# Substitutions in a minibinder against a peptidase S24/S26A/S26B/S26C domain-containing protein

The target was a peptidase S24/S26A/S26B/S26C domain-containing protein from the Patescibacteria group.

Target sequence: MIGTKRTFVLQVKGNSMVDAAILDGDFVVCEQVETADNGDIVVALLNQNFATLKRYFRETDHIRLEPANSTLNPIRSKNVQIQGKVIGVIRKFH

Starting binder: DAVIDDFPKFPFGQVLLFEIIFFNMSRKEAEALLREILKELIKAIEEQSGRKVKKVDQSLERRGNDFTANVSIELEN

This is the structural model for those sequences.
Amino acid sequence: MIGTKRTFVLQVKGNSMVDAAILDGDFVVCEQVETADNGDIVVALLNQNFATLKRYFRETDHIRLEPANSTLNPIRSKNVQIQGKVIGVIRKFH
Amino acid sequence: DAVIDDFPKFPFGQVLLFEIIFFNMSRKEAEALLREILKELIKAIEEQSGRKVKKVDQSLERRGNDFTANVSIELEN
Repeated sequence: MIGTKRTFVLQVKGNSMVDAAILDGDFVVCEQVETADNGDIVVALLNQNFATLKRYFRETDHIRLEPANSTLNPIRSKNVQIQGKVIGVIRKFH
Repeated sequence: DAVIDDFPKFPFGQVLLFEIIFFNMSRKEAEALLREILKELIKAIEEQSGRKVKKVDQSLERRGNDFTANVSIELEN
């Protein structure tokens, strides 16, 4: 429920989610959550310093972070910290 | 509350056009979030441009499981 959880906005840098219609320069509206369902688009923290925007999938003993970009490879890691779930995108045209 | 202070500087013409997509939510939820986003977006635009917003036009349409808003924000001279 939007009204009971914190939301935040980040500007997208890069092209890892172009097939989900999230483009470089867009702003993603995120709900602050610690867990995600398979297929959710998440802001995930890797290596303590790097936030990435990917689709989230739980596999047997690790998390697969799947780009929505056929030219890029997924990331598999046991150490993924969810920062938020993308619930919207804001794009400026002009 | 939403963290809107992450909006970068906008290049400011007379009219700003935005598309906002709301993923997998009800119309009621999308309308509530849109209202919050517009309030903060207008505030940011006025602060960064030094100009007042003259007019806001908006629409909200269902697209499958999502909603898409089209927003036009016109600035005073």

Every structure and effect on binding described here was computed, not measured in an experiment.

## Trial 1: L17Y + F23G

The starting binder was the first template, meaning the best design so far. In its first strand, L17 touched target H94 and shared a backbone hydrogen bond with target F93. F23 lay against target V86, I87, G88 and V89, bonding to the I87 backbone.

L17Y + F23G was predicted to be highly detrimental to binding and was discarded. No reliable pose emerged. Glycine removes the side chain and loosens a strand, a plausible cause, though tyrosine may have contributed.

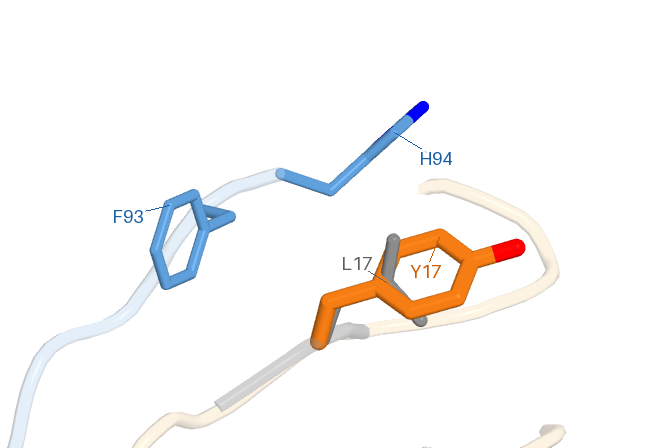
L17Y overlaid on the earlier pose near target F93 and H94, with the old side chain gray, the new one orange and target residues blue. Dashes in these pictures mark polar contacts in a single prediction; only those that persist from model to model count as bonds in the text.

## Trial 2: L16M + L17I

Both substitutions fell in the first strand, where L16 grazed target K92 and L17 contacted target F93 and H94.

Predicted binding improved, and this variant became the template. M16 rested against target K92, while I17 kept its contacts and added packing on target F93. The backbone of binder P11 also gained a hydrogen bond to target K92. Flexible methionine may fit along the lysine's hydrocarbon stem, and β-branched isoleucine favors strands.

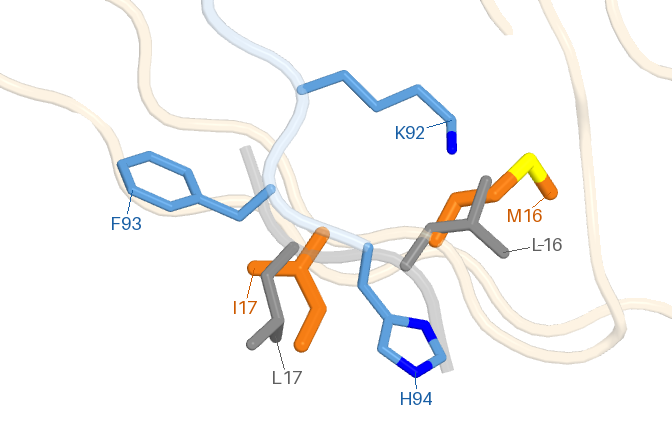
L16M + L17I beside target K92, F93 and H94.

## Trial 3: D6E + F10Y

In the binder's N-terminal loop, D6 brushed target V9, and F10 packed against target F27 and K92.

The pair was predicted to bind less well than the template, which stayed. E6 made no stable contact, and Y10 retained only target K92. Binder P8 lost target Q11, and the P11 hydrogen bond disappeared. The added hydroxyl may have displaced the loop.

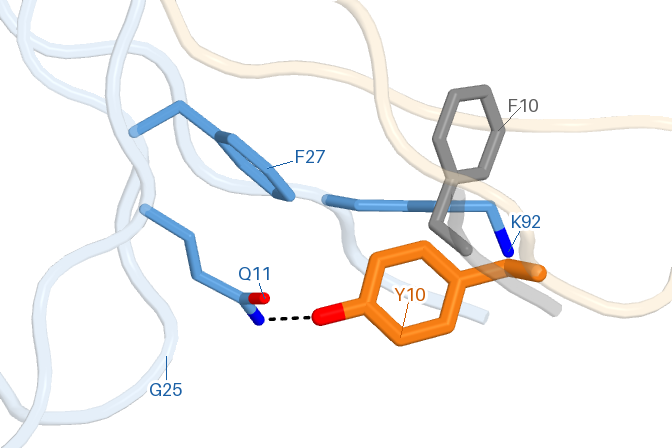
F10Y with target Q11, F27 and K92.

## Trial 4: V3A + I4V

Near the N-terminus, V3 had no lasting contact in the current template, and I4 only skimmed target V9.

Introducing V3A + I4V left predicted affinity about the same, and neither was kept. A3 brushed target F8 and V9, and V4 packed on F8. These peripheral contacts apparently mattered little.

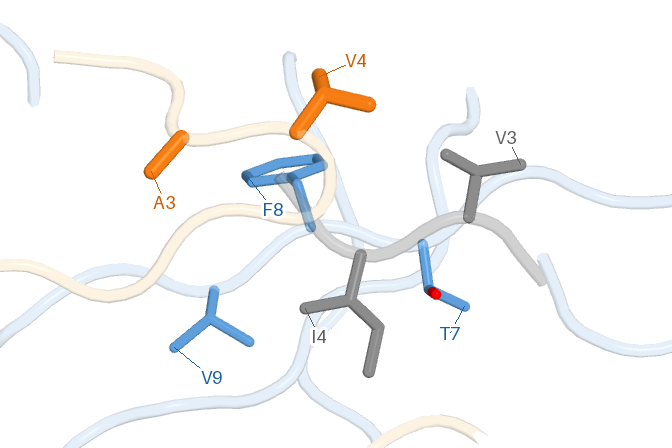
V3A + I4V near target T7, F8 and V9, with the old binder overlaid on the new pose.

## Trial 5: D5S + F18D

Loop residue D5 lightly touched target F8, while strand residue F18 packed against target I90 and K92.

For modelled binding, D5S + F18D was severely detrimental, and it was dropped. The variant could not be placed with confidence. Despite the nearby lysine, aspartate probably could not replace a large hydrophobic ring, and it is also a poor strand former.

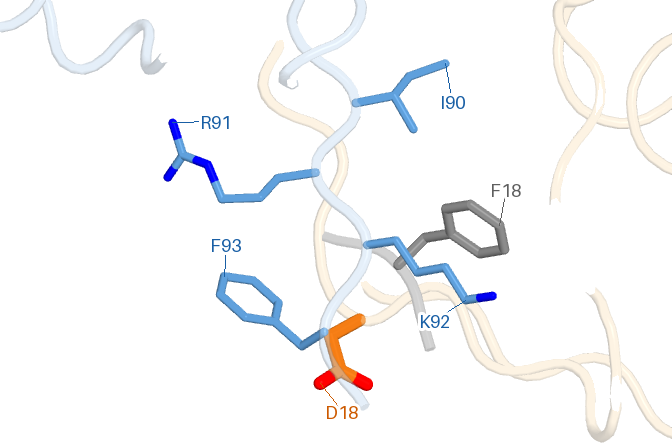
F18D with target I90, R91, K92 and F93.

## Trial 6: D1S + I21T

D1, at the binder's tip, had no persistent contact. I21 shared a backbone hydrogen bond with target V89.

The computed result was stronger binding, so both substitutions entered the template. S1 remained free, and T21 kept the backbone bond, with threonine preserving the β-branching that suits a strand. The contacts did not explain the gain.

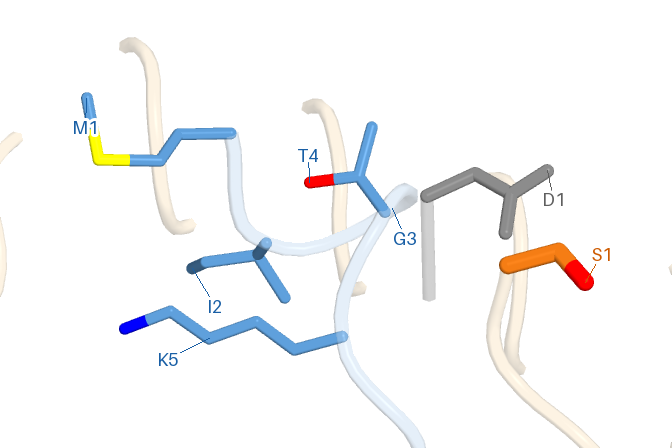
D1S with target residues M1 through K5.

## Trial 7: I4L + M16W

I4 grazed target V9 from the loop, and M16 lay along target K92.

The prediction made this variant a weaker binder than the template, and it was set aside. L4 packed on target F8 and V9, and W16 still met target K92. However, binder F7 lost target F27, P8 lost target Q11, and the P11 hydrogen bond broke. Either the bulky indole or the new leucine contacts may have shifted the loop.

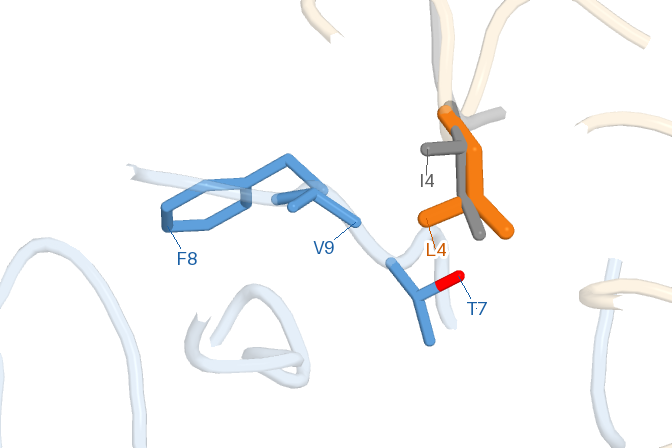
I4L beside target T7, F8 and V9.

## Trial 8: E19A + F23W

E19 packed on target F93 and paired with the backbone of target R91. F23 covered target V86 through V89.

Introducing these substitutions roughly preserved predicted affinity, and the template stood. A19 kept both interactions, suggesting that the carboxylate was dispensable. W23 kept its backbone bond, lost target G88 and reached target I22 and I41. This hydrophobic patch seemed to accept a larger ring without rewarding it.

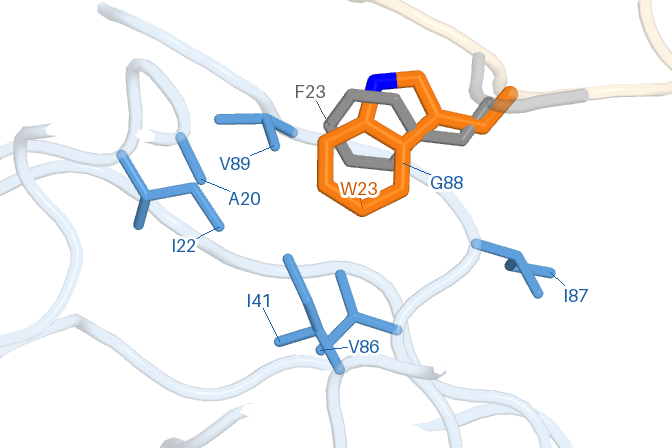
E19A's partner substitution, F23W, among target I22, I41, V86, I87 and V89.

## Trial 9: F22Y + F23I

Toward the strand's end, F22 made glancing contact with target I87 and G88, while F23 spanned target V86 through V89.

F22Y + F23I was computed to be detrimental and was not retained. Y22 only brushed target I87. I23 kept the backbone bond but packed on target I87 alone, perhaps because early branching limited its reach.

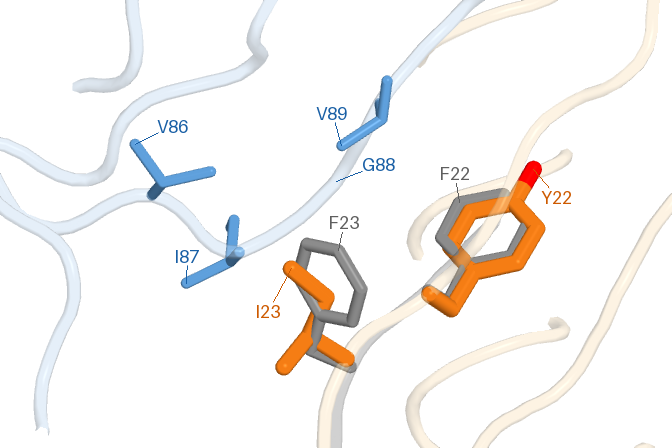
F22Y + F23I beside target V86, I87, G88 and V89.

## Trial 10: F7L + F10N

Two loop rings were replaced: F7, which contacted target V9, F27 and I90, and F10, which contacted target F27 and K92.

Predicted binding was impaired, leaving the template unchanged. L7 had no stable contact, and N10 merely grazed target H94. Binder P8 lost target Q11, I37 lost target V29, and the P11 hydrogen bond vanished. The rings probably anchored the loop on the target's nonpolar surface.

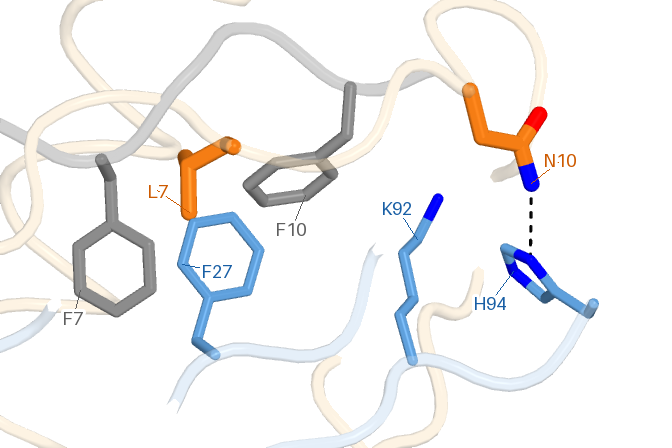
F7L + F10N near target F27, K92 and H94, with the old binder overlaid on the new pose.

## Trial 11: V3L + F18Y

V3 now brushed target F8, and F18 sat against target I90 and K92.

Relative to the template, the variant was expected to bind more weakly, and it was discarded. L3 grazed target T7 and F8, while Y18 kept target K92 but lost I90. Binder P8, P11 and I37 lost the same contacts as in trial 10. A polar hydroxyl may fit poorly at this position.

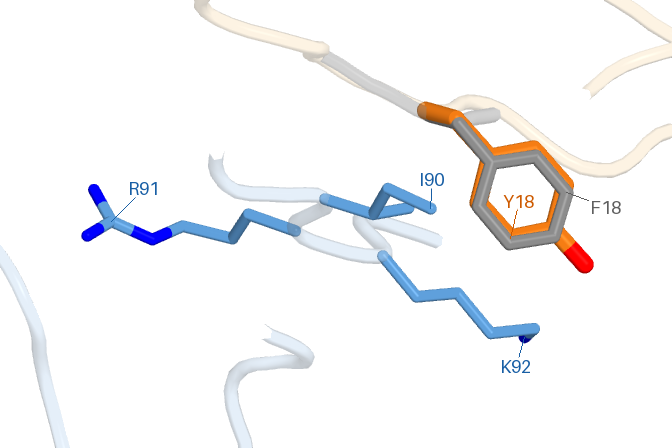
F18Y with target I90, R91 and K92.

## Trial 12: A2G + F23L

A2 had no regular contact with the target, whereas F23 rested on target V86 through V89.

Introducing A2G + F23L raised predicted affinity, making this the new template. G2 grazed target T7. L23 kept the backbone bond and packed on target V86 and I87, while binder F7 lost target F27. Leucine evidently could stand in for the ring, but the reduced packing did not explain the gain, and neither substitution was tested alone.

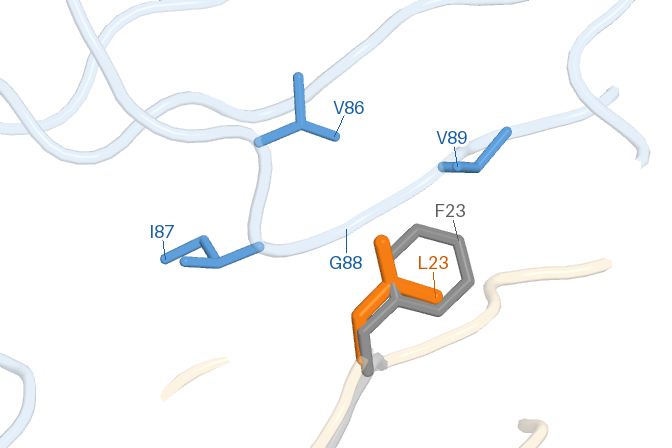
F23L beside target V86, I87, G88 and V89.

## Trial 13: E29R + I37V

In the binder's first helix, E29 had no lasting contact, and I37 packed against target V29 and I90.

E29R + I37V was predicted to be about neutral and was not carried forward. R29 formed a salt bridge with target E31, and V37 kept both hydrophobic contacts. Exposed salt bridges often yield little because they compete with water.

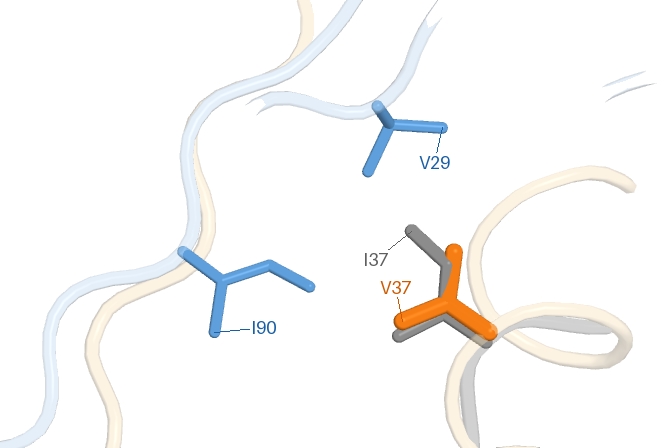
I37V against target V29 and I90.

## Trial 14: F18M + F22W

In this template, F18 packed on target K92, and F22 skimmed target I87 and G88.

Modelled binding weakened, so the template stayed. M18 traded target K92 for I90, W22 packed on target V29 and G88, and binder E36 reached target I2. Meanwhile, binder F7 lost target I90, and both F10 and P11 lost target K92. The loop's losses apparently outweighed the additions.

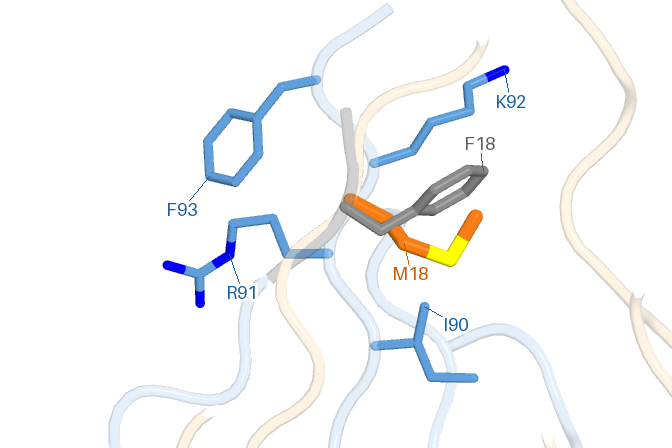
F18M with target I90, R91, K92 and F93.

## Trial 15: I20M + E29V

Strand residue I20 packed against target I90, while helix residue E29 had no stable contact.

The variant was predicted to bind about as well as the template and did not replace it. M20 still met target I90, and V29 grazed target M1 and I2. Exchanging one sizeable hydrophobic side chain for another seemed tolerable at position 20.

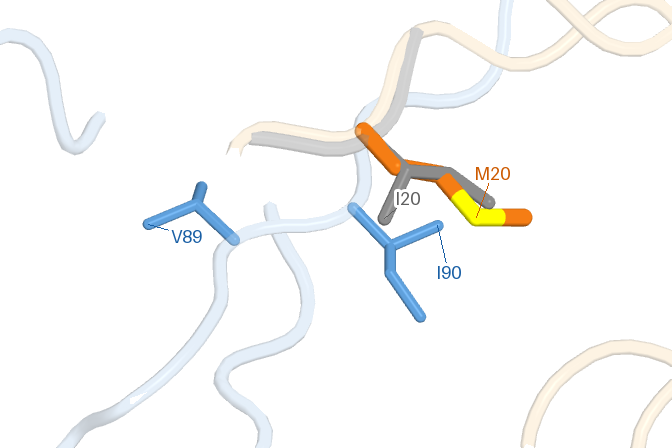
I20M beside target V89 and I90.

## Trial 16: I20V + L23H

I20 contacted target I90. L23 packed on target V86 and I87 and bonded to the I87 backbone.

Introducing I20V + L23H sharply lowered predicted affinity, and both were dropped. V20 still touched target I90, and binder D5 gained a salt bridge with target R6. H23 retained the backbone bond but no packing, suggesting that polar imidazole did not suit this hydrophobic patch.

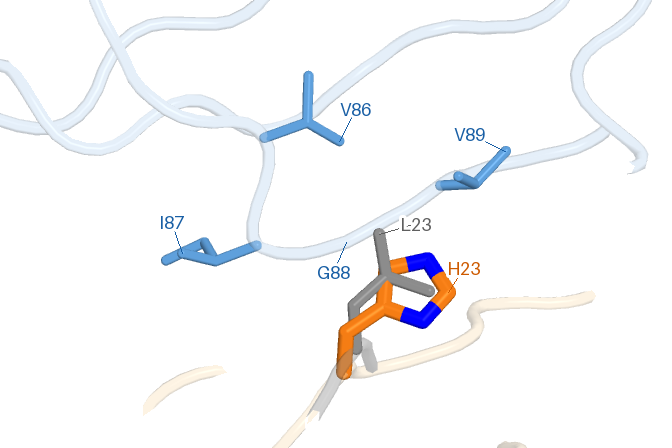
L23H near target V86, I87, G88 and V89.

## Trial 17: P8H + F10D

In the loop, P8 lay against target F27 and F10 against target K92.

P8H + F10D was detrimental to predicted binding and was discarded. Neither new residue held a contact, binder F7 lost target V9 and I90, and the P11 hydrogen bond was gone. Removing a rigid proline and a nonpolar ring probably loosened the loop.

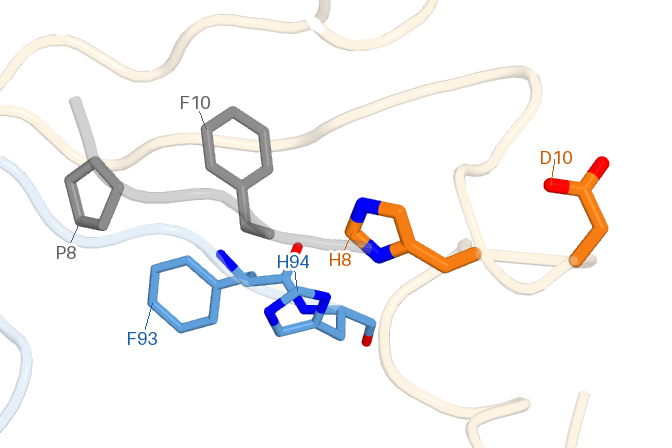
P8H + F10D near target F93 and H94, with the old binder overlaid on the new pose.

## The final design

The best design came from trial 12 and carried D1S + A2G + L16M + L17I + I21T + F23L. It had a confidently modelled interface and was predicted to bind far better than the starting binder.

Final sequence: SGVIDDFPKFPFGQVMIFEITFLNMSRKEAEALLREILKELIKAIEEQSGRKVKKVDQSLERRGNDFTANVSIELEN

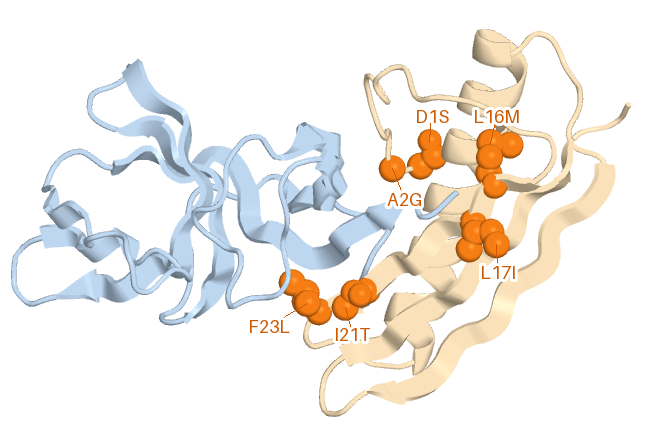
The final complex, with the target pale blue, the binder pale orange and side chains that differ from the start as orange spheres.

## What the target wants

The predictions favored a binder strand paired with the target's C-terminal strand, with backbone bonds from positions 17, 19, 21 and 23 to target F93, R91, V89 and I87. Methionine at 16 and isoleucine at 17 worked together near target K92 through H94. Position 18 fared best as phenylalanine, and 20 accepted isoleucine or methionine. Position 23 favored a hydrophobic side chain reaching both target V86 and I87: leucine, phenylalanine or tryptophan.

Loop residues F7, P8 and F10 were best left covering target V9, I90, F27 and K92. Every variant modelled as losing the bond from binder P11 to target K92 fared worse. Nonpolar M25, L33 and I37 completed the interface at target I87, V29 and I90.

With the caveat that substitutions always came in pairs, the predictions argued against polar replacements at 8, 10 and 18, and against glycine, histidine or isoleucine at 23. Extra peripheral contacts and salt bridges brought no evident benefit.